Engineer: How does a small helical binder cover a site that mixes exposed aromatic rings, small side chains and charged groups? The target is a Clr5 domain-containing protein from Ajellomycetaceae, and the binder has 63 residues.

Target: MAQAWKLWSPEEEVILLYFVSRKIRHEAVSELLQRRGYHRTSAGINYKLTTIRELHPYLSPSFRDWDPRKVDQYIDQKLDHDYVNELVNFTMEDSEVVVRHHGDEGLDQVRHRLLTGGISGTRGSGKPQELWGKEREKREEERGS

Starting binder: MTLLEELQERADAKLEELFRQYKAEEAENPGASEEVEEAIHRAYIREARAALREMEREYRRRQ

In silico complex, binder last:
Amino acid sequence: MAQAWKLWSPEEEVILLYFVSRKIRHEAVSELLQRRGYHRTSAGINYKLTTIRELHPYLSPSFRDWDPRKVDQYIDQKLDHDYVNELVNFTMEDSEVVVRHHGDEGLDQVRHRLLTGGISGTRGSGKPQELWGKEREKREEERGS
Amino acid sequence: MTLLEELQERADAKLEELFRQYKAEEAENPGASEEVEEAIHRAYIREARAALREMEREYRRRQ
């Protein structure tokens, strides 16, 4: 489905840039994409980010840094602002992904960056109300498979 | 499986292999300067690009 050399959709690029600019590891972003139905590996993510940096160096001021304010301006040009907010909405399941890759302290840092890292006045930052322990979500998991 | 799907799977597998090599080399250089980290990463990107170009050429040949 998602391949490293296959063209990336605007939705995939938005999800990628939003979360990478908030310093979420590529392995976690791979799972965040997968949770949204987009199948990209860490290797593909790494390759795509290099391509984006080459085309738009202002988005990435140094090798591993992405400027979340410039990223937010860029992604709003690719898709409607409200649609972007839906794509990058940070759910409880997303927080479980981040904990697996970053640990509890890492999740706290990510939450801070999600709330403060971009153009907060033009976007509702990720809503944390679904971040922890919803019994409904656990019960639905037991239904599956 | 279509030709495109086959080649995409092979490209994904090759890219994953090269990425593992990159991460291994990165781990062998803890505390490396950003310049060294960039050089290690550039080597991976160079190899990945070559592999993807080869798959693209194979796809065109087999159309």

Analyst: Every structure and outcome here is computed, not measured. The binder's first helix meets target Trp5 and the patch of Ser42, Ala43 and Asn46. Its second lies against target Tyr47, Thr50 and Phe63, and both form salt bridges to target Arg64.

Engineer: Consider p.Glu38His in the binder's second helix. Does it raise, lower or preserve binding?

Analyst: It is predicted to preserve it. Histidine packs on target Phe63 as glutamate does, suggesting that this contact needs no negative charge. The starting design remains the baseline.

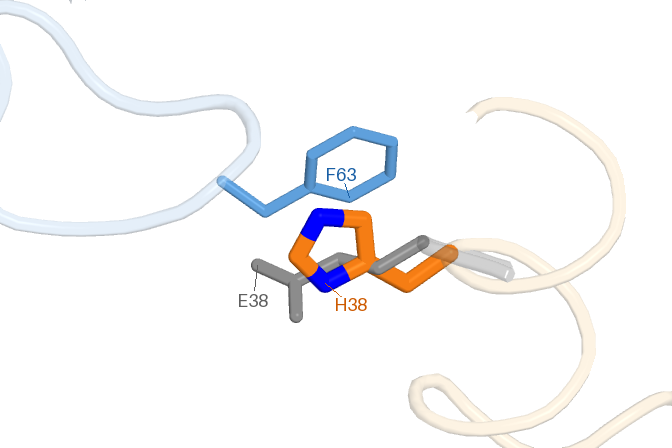
Substitution p.Glu38His beside target Phe63, with the old side chain gray, the new one orange and target residues blue. Each close-up shows one of several predicted models, with close polar atoms joined by dashes; a bond that most other predictions lack is treated as absent in the text.

Engineer: Where does p.Glu26Phe, in the first helix, land relative to the baseline?

Analyst: Below it, in the predictions. Glutamate forms a salt bridge with target Arg64, whereas phenylalanine finds no stable partner. Losing that charge pair probably explains the drop.

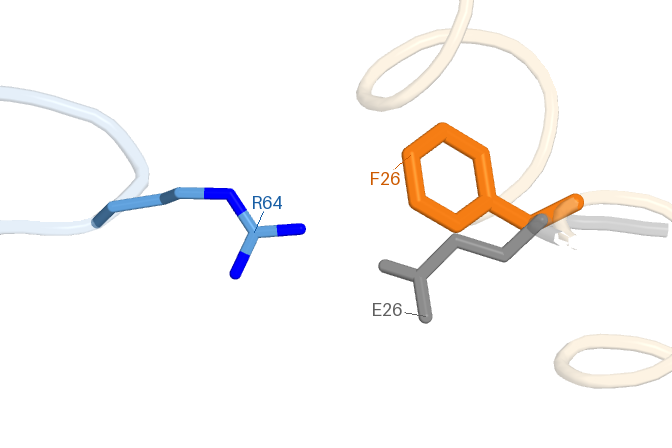
Substitution p.Glu26Phe with target Arg64.

Engineer: Does p.Phe19Asp, in the same helix, give better affinity?

Analyst: No, poorer predicted affinity. The ring spans target Ser42, Ala43 and Asn46, but aspartate reaches only Ala43, which binder Leu15 stops touching. A short, charged group seems a poor cover for this patch, even with a new salt bridge from binder Lys23 to target Glu27.

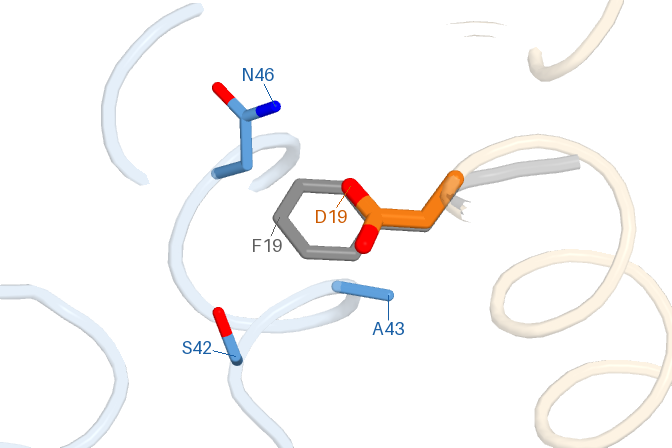
Substitution p.Phe19Asp with target Ser42, Ala43 and Asn46.

Engineer: What does p.Phe19Tyr do to binding?

Analyst: The modelled binding holds steady. Tyrosine keeps the ring and all three contacts, and its hydroxyl brings no evident advantage, so Phe19 stays.

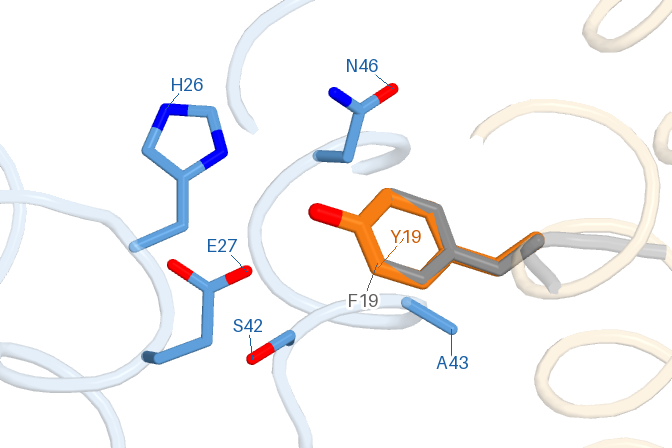
Substitution p.Phe19Tyr with target His26, Glu27, Ser42, Ala43 and Asn46.

Engineer: And where does p.Phe19Leu land?

Analyst: Below the computed baseline. Leucine retains target Ala43 but loses Ser42 and Asn46. Hydrophobicity alone appears insufficient without the reach of a ring.

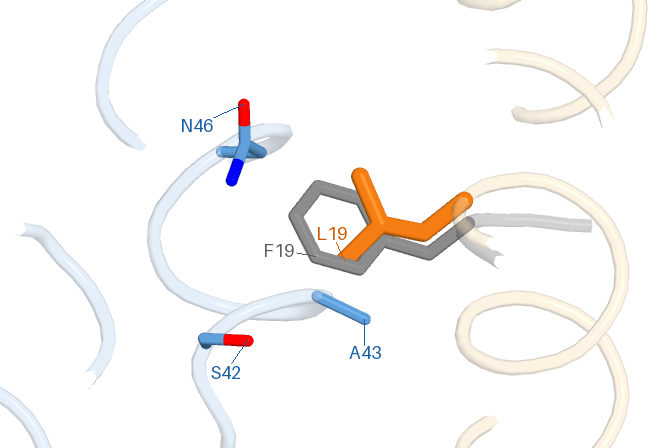
Substitution p.Phe19Leu with target Ser42, Ala43 and Asn46.

Engineer: Does p.Ala11Phe, earlier in that helix, improve affinity?

Analyst: Yes, predicted affinity improves, and this becomes the baseline. Alanine packs on target Trp5, yet the larger ring only grazes it. Elsewhere, binder Leu4 gains target Ala4 and binder Glu56 gains target Met1 and Trp5, while binder Leu52 leaves target Tyr47. The benefit may come from resettling around the target's N-terminus, since the ring's own contact does not explain it.

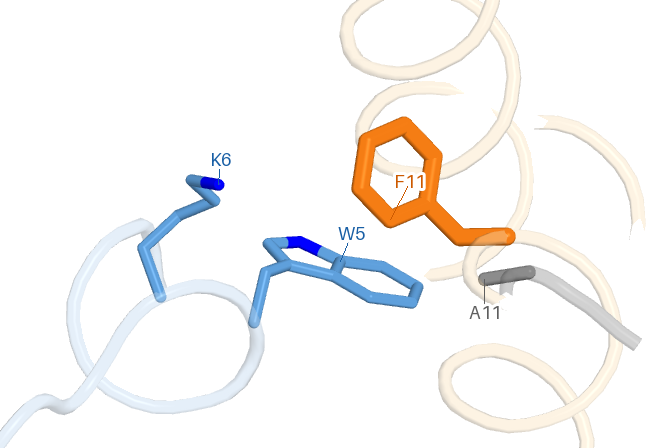
Substitution p.Ala11Phe with target Trp5 and Lys6.

Engineer: Consider p.Ala48Ile, in the second helix. Does binding rise, fall or hold?

Analyst: It is expected to fall. Both residues pack on target Tyr47, but with isoleucine, binder Tyr44 loses its hydrogen bond to the target's Ala43 backbone, and binder Glu56 loses target Trp5. The branched bulk may prevent a close approach.

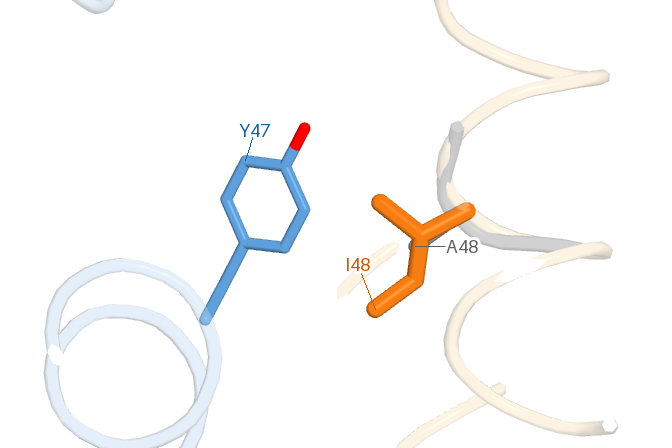
Substitution p.Ala48Ile with target Tyr47.

Engineer: Where does p.Phe19Met stand against the baseline?

Analyst: Far below it, as modelled. Methionine touches target Ala43 and Asn46 but misses Ser42, as aspartate and leucine do. A flexible chain seems unable to replace the flat ring, though the contacts do not explain so large a drop.

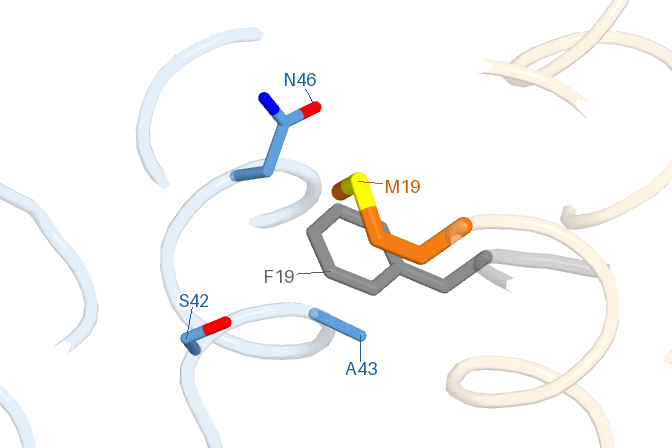
Substitution p.Phe19Met with target Ser42, Ala43 and Asn46.

Engineer: Does p.Glu56Gln, late in the second helix, give better affinity?

Analyst: No, about equal predicted affinity. Glutamine keeps the packing on target Trp5 and loses Met1, so neither the charge nor the Met1 contact looks essential. The baseline is unchanged.

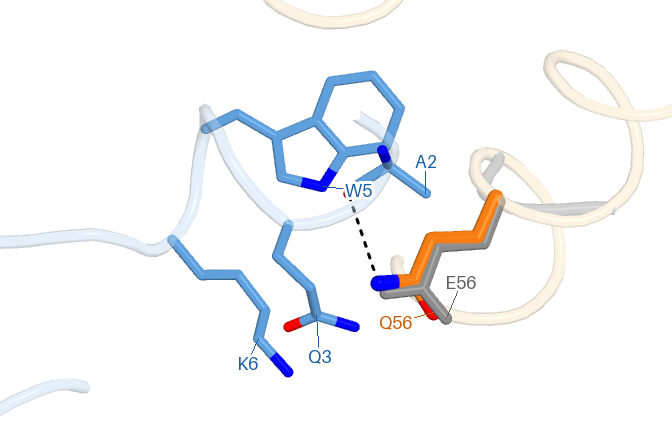
Substitution p.Glu56Gln with target Ala2, Gln3, Trp5 and Lys6, the old binder laid onto the new pose.

Engineer: Next door, does p.Met55Leu raise, lower or preserve binding?

Analyst: It preserves it, by prediction. Either hydrophobic side chain rests on target Trp5, which seems to accept both shapes. Met55 stays.

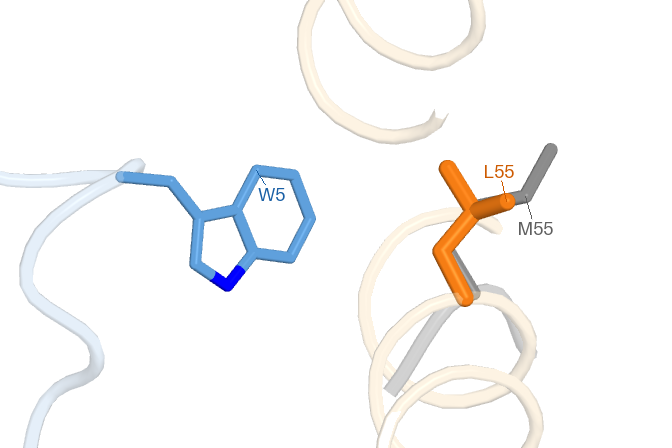
Substitution p.Met55Leu with target Trp5.

Engineer: Where does this round's p.Leu52Lys land?

Analyst: On par in the calculations, so it is not adopted. Leucine packs on target Trp5 and Lys6, while lysine lies against Tyr47 instead. Its long hydrocarbon stem may supply comparable packing.

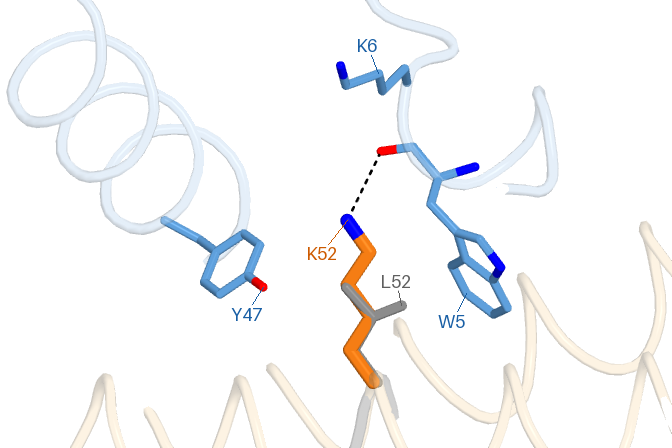
Substitution p.Leu52Lys with target Trp5, Lys6 and Tyr47.

Engineer: Does p.Glu38Gln improve affinity?

Analyst: No, computed affinity is about equal. The neutral amide still packs on target Phe63, again suggesting that the charge is dispensable. Glu38 stays.

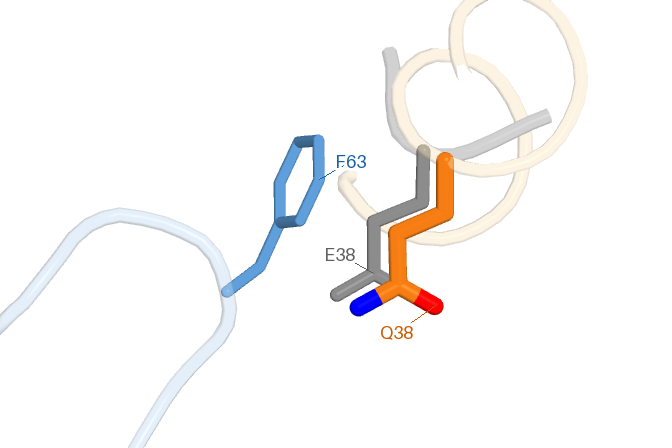
Substitution p.Glu38Gln with target Phe63.

Engineer: Consider p.Leu52Gly. What happens to binding?

Analyst: Predicted binding drops. Glycine loses target Lys6 and scarcely reaches Trp5. Unlike leucine or lysine, it has no side chain to pack, and it may also loosen the helix.

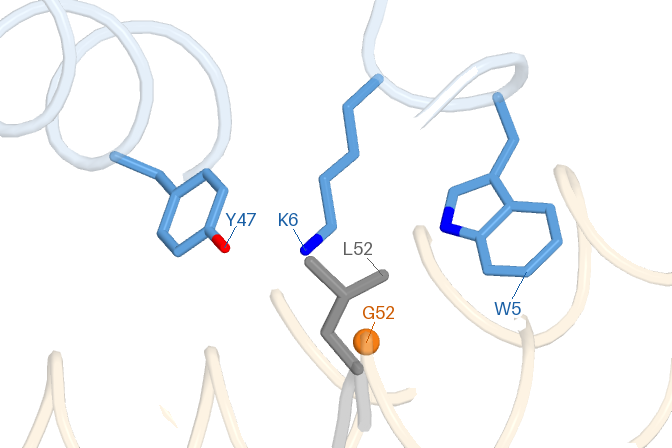
Substitution p.Leu52Gly with target Trp5, Lys6 and Tyr47.

Engineer: Where does p.His41Asn, in the second helix, land?

Analyst: Above the baseline in the predictions, and it is carried forward with Phe11. Like histidine, asparagine hydrogen-bonds to target Asn46 and packs on Phe63. Binder Tyr44 now also packs on target Asn46, and binder Leu52 regains target Tyr47, though binder Glu56 loses target Met1. The smaller amide may let its neighbors settle closer.

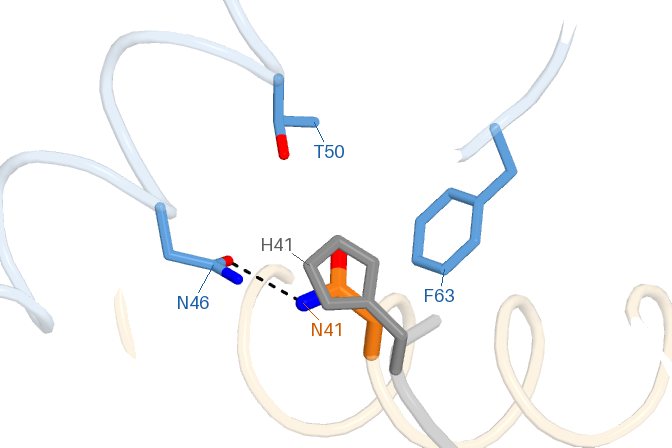
Substitution p.His41Asn with target Asn46, Thr50 and Phe63.

Engineer: Does p.Leu15Glu, in the first helix, give better affinity?

Analyst: No, far poorer predicted affinity. Both side chains touch target Ala43, but glutamate brings a charge to a methyl group that cannot compensate for lost water. That cost probably outweighs a new hydrogen bond from binder Asn41 to target Thr50.

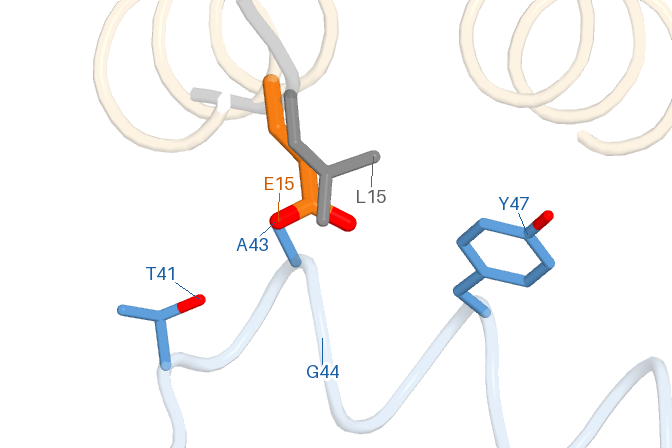
Substitution p.Leu15Glu with target Thr41, Ala43, Gly44 and Tyr47.

Engineer: Does p.Glu38Met raise, lower or preserve binding?

Analyst: It is expected to preserve it. Methionine packs on target Phe63 like glutamate, histidine and glutamine, so added hydrophobicity seems to buy nothing here. The baseline stands.

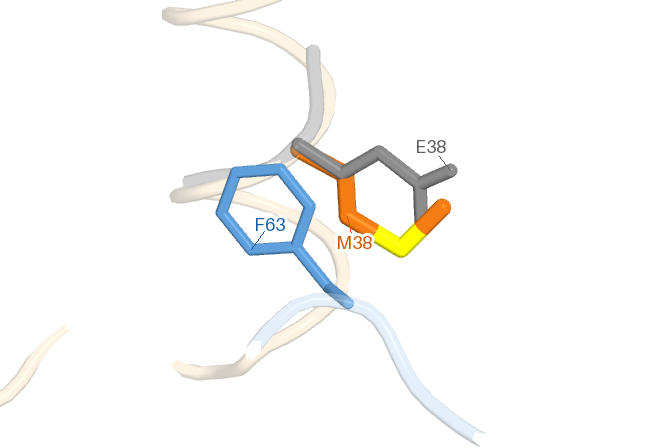
Substitution p.Glu38Met with target Phe63.

Engineer: Where does p.Glu34Lys, early in the second helix, land?

Analyst: On par, as modelled, and it is not kept. Glutamate packs on target Phe63 and hydrogen-bonds to its backbone, while lysine only brushes it. A new salt bridge between binder Glu38 and target Arg53 may offset the loss.

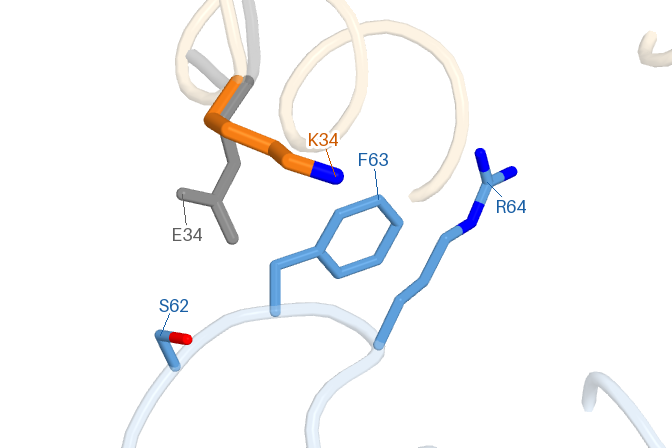
Substitution p.Glu34Lys with target Ser62, Phe63 and Arg64.

Engineer: Which design comes out best overall?

Analyst: The one carrying p.Ala11Phe/p.His41Asn. Its predicted binding is far better than the starting design's, and its interface is modelled with confidence.

Final binder: MTLLEELQERFDAKLEELFRQYKAEEAENPGASEEVEEAINRAYIREARAALREMEREYRRRQ

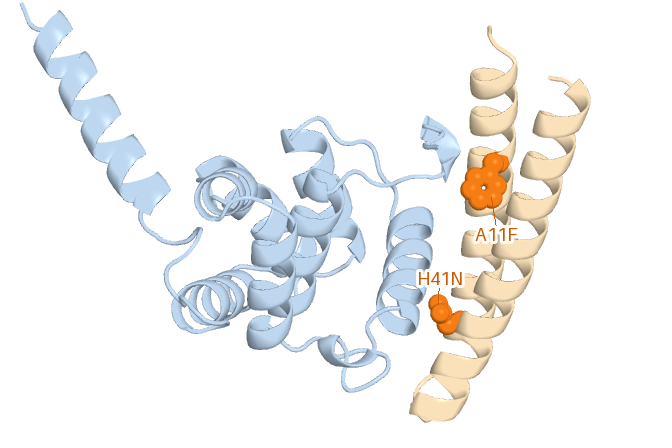
The final complex, with the target pale blue, the binder pale orange and side chains differing from the start as orange spheres.

Engineer: What does this target want from a binder?

Analyst: Around target Ala43, the predictions favor hydrophobic Leu15 and an aromatic ring at binder position 19, either phenylalanine or tyrosine. They also favor Glu26 paired with target Arg64, compact Asn41 bonded to target Asn46, small Ala48 against target Tyr47, and Phe11 near target Trp5, perhaps acting indirectly. Binder position 52 appears to need a side chain long enough to pack, while 34, 38, 55 and 56 tolerate the replacements tried. Binder Tyr22, Glu37, Tyr44, Ile45 and Arg49 also contact the target, but their importance is untested. The predictions argue against a negative charge at 15, a nonaromatic residue at 19, losing the salt bridge at 26, branched bulk at 48 and glycine at 52.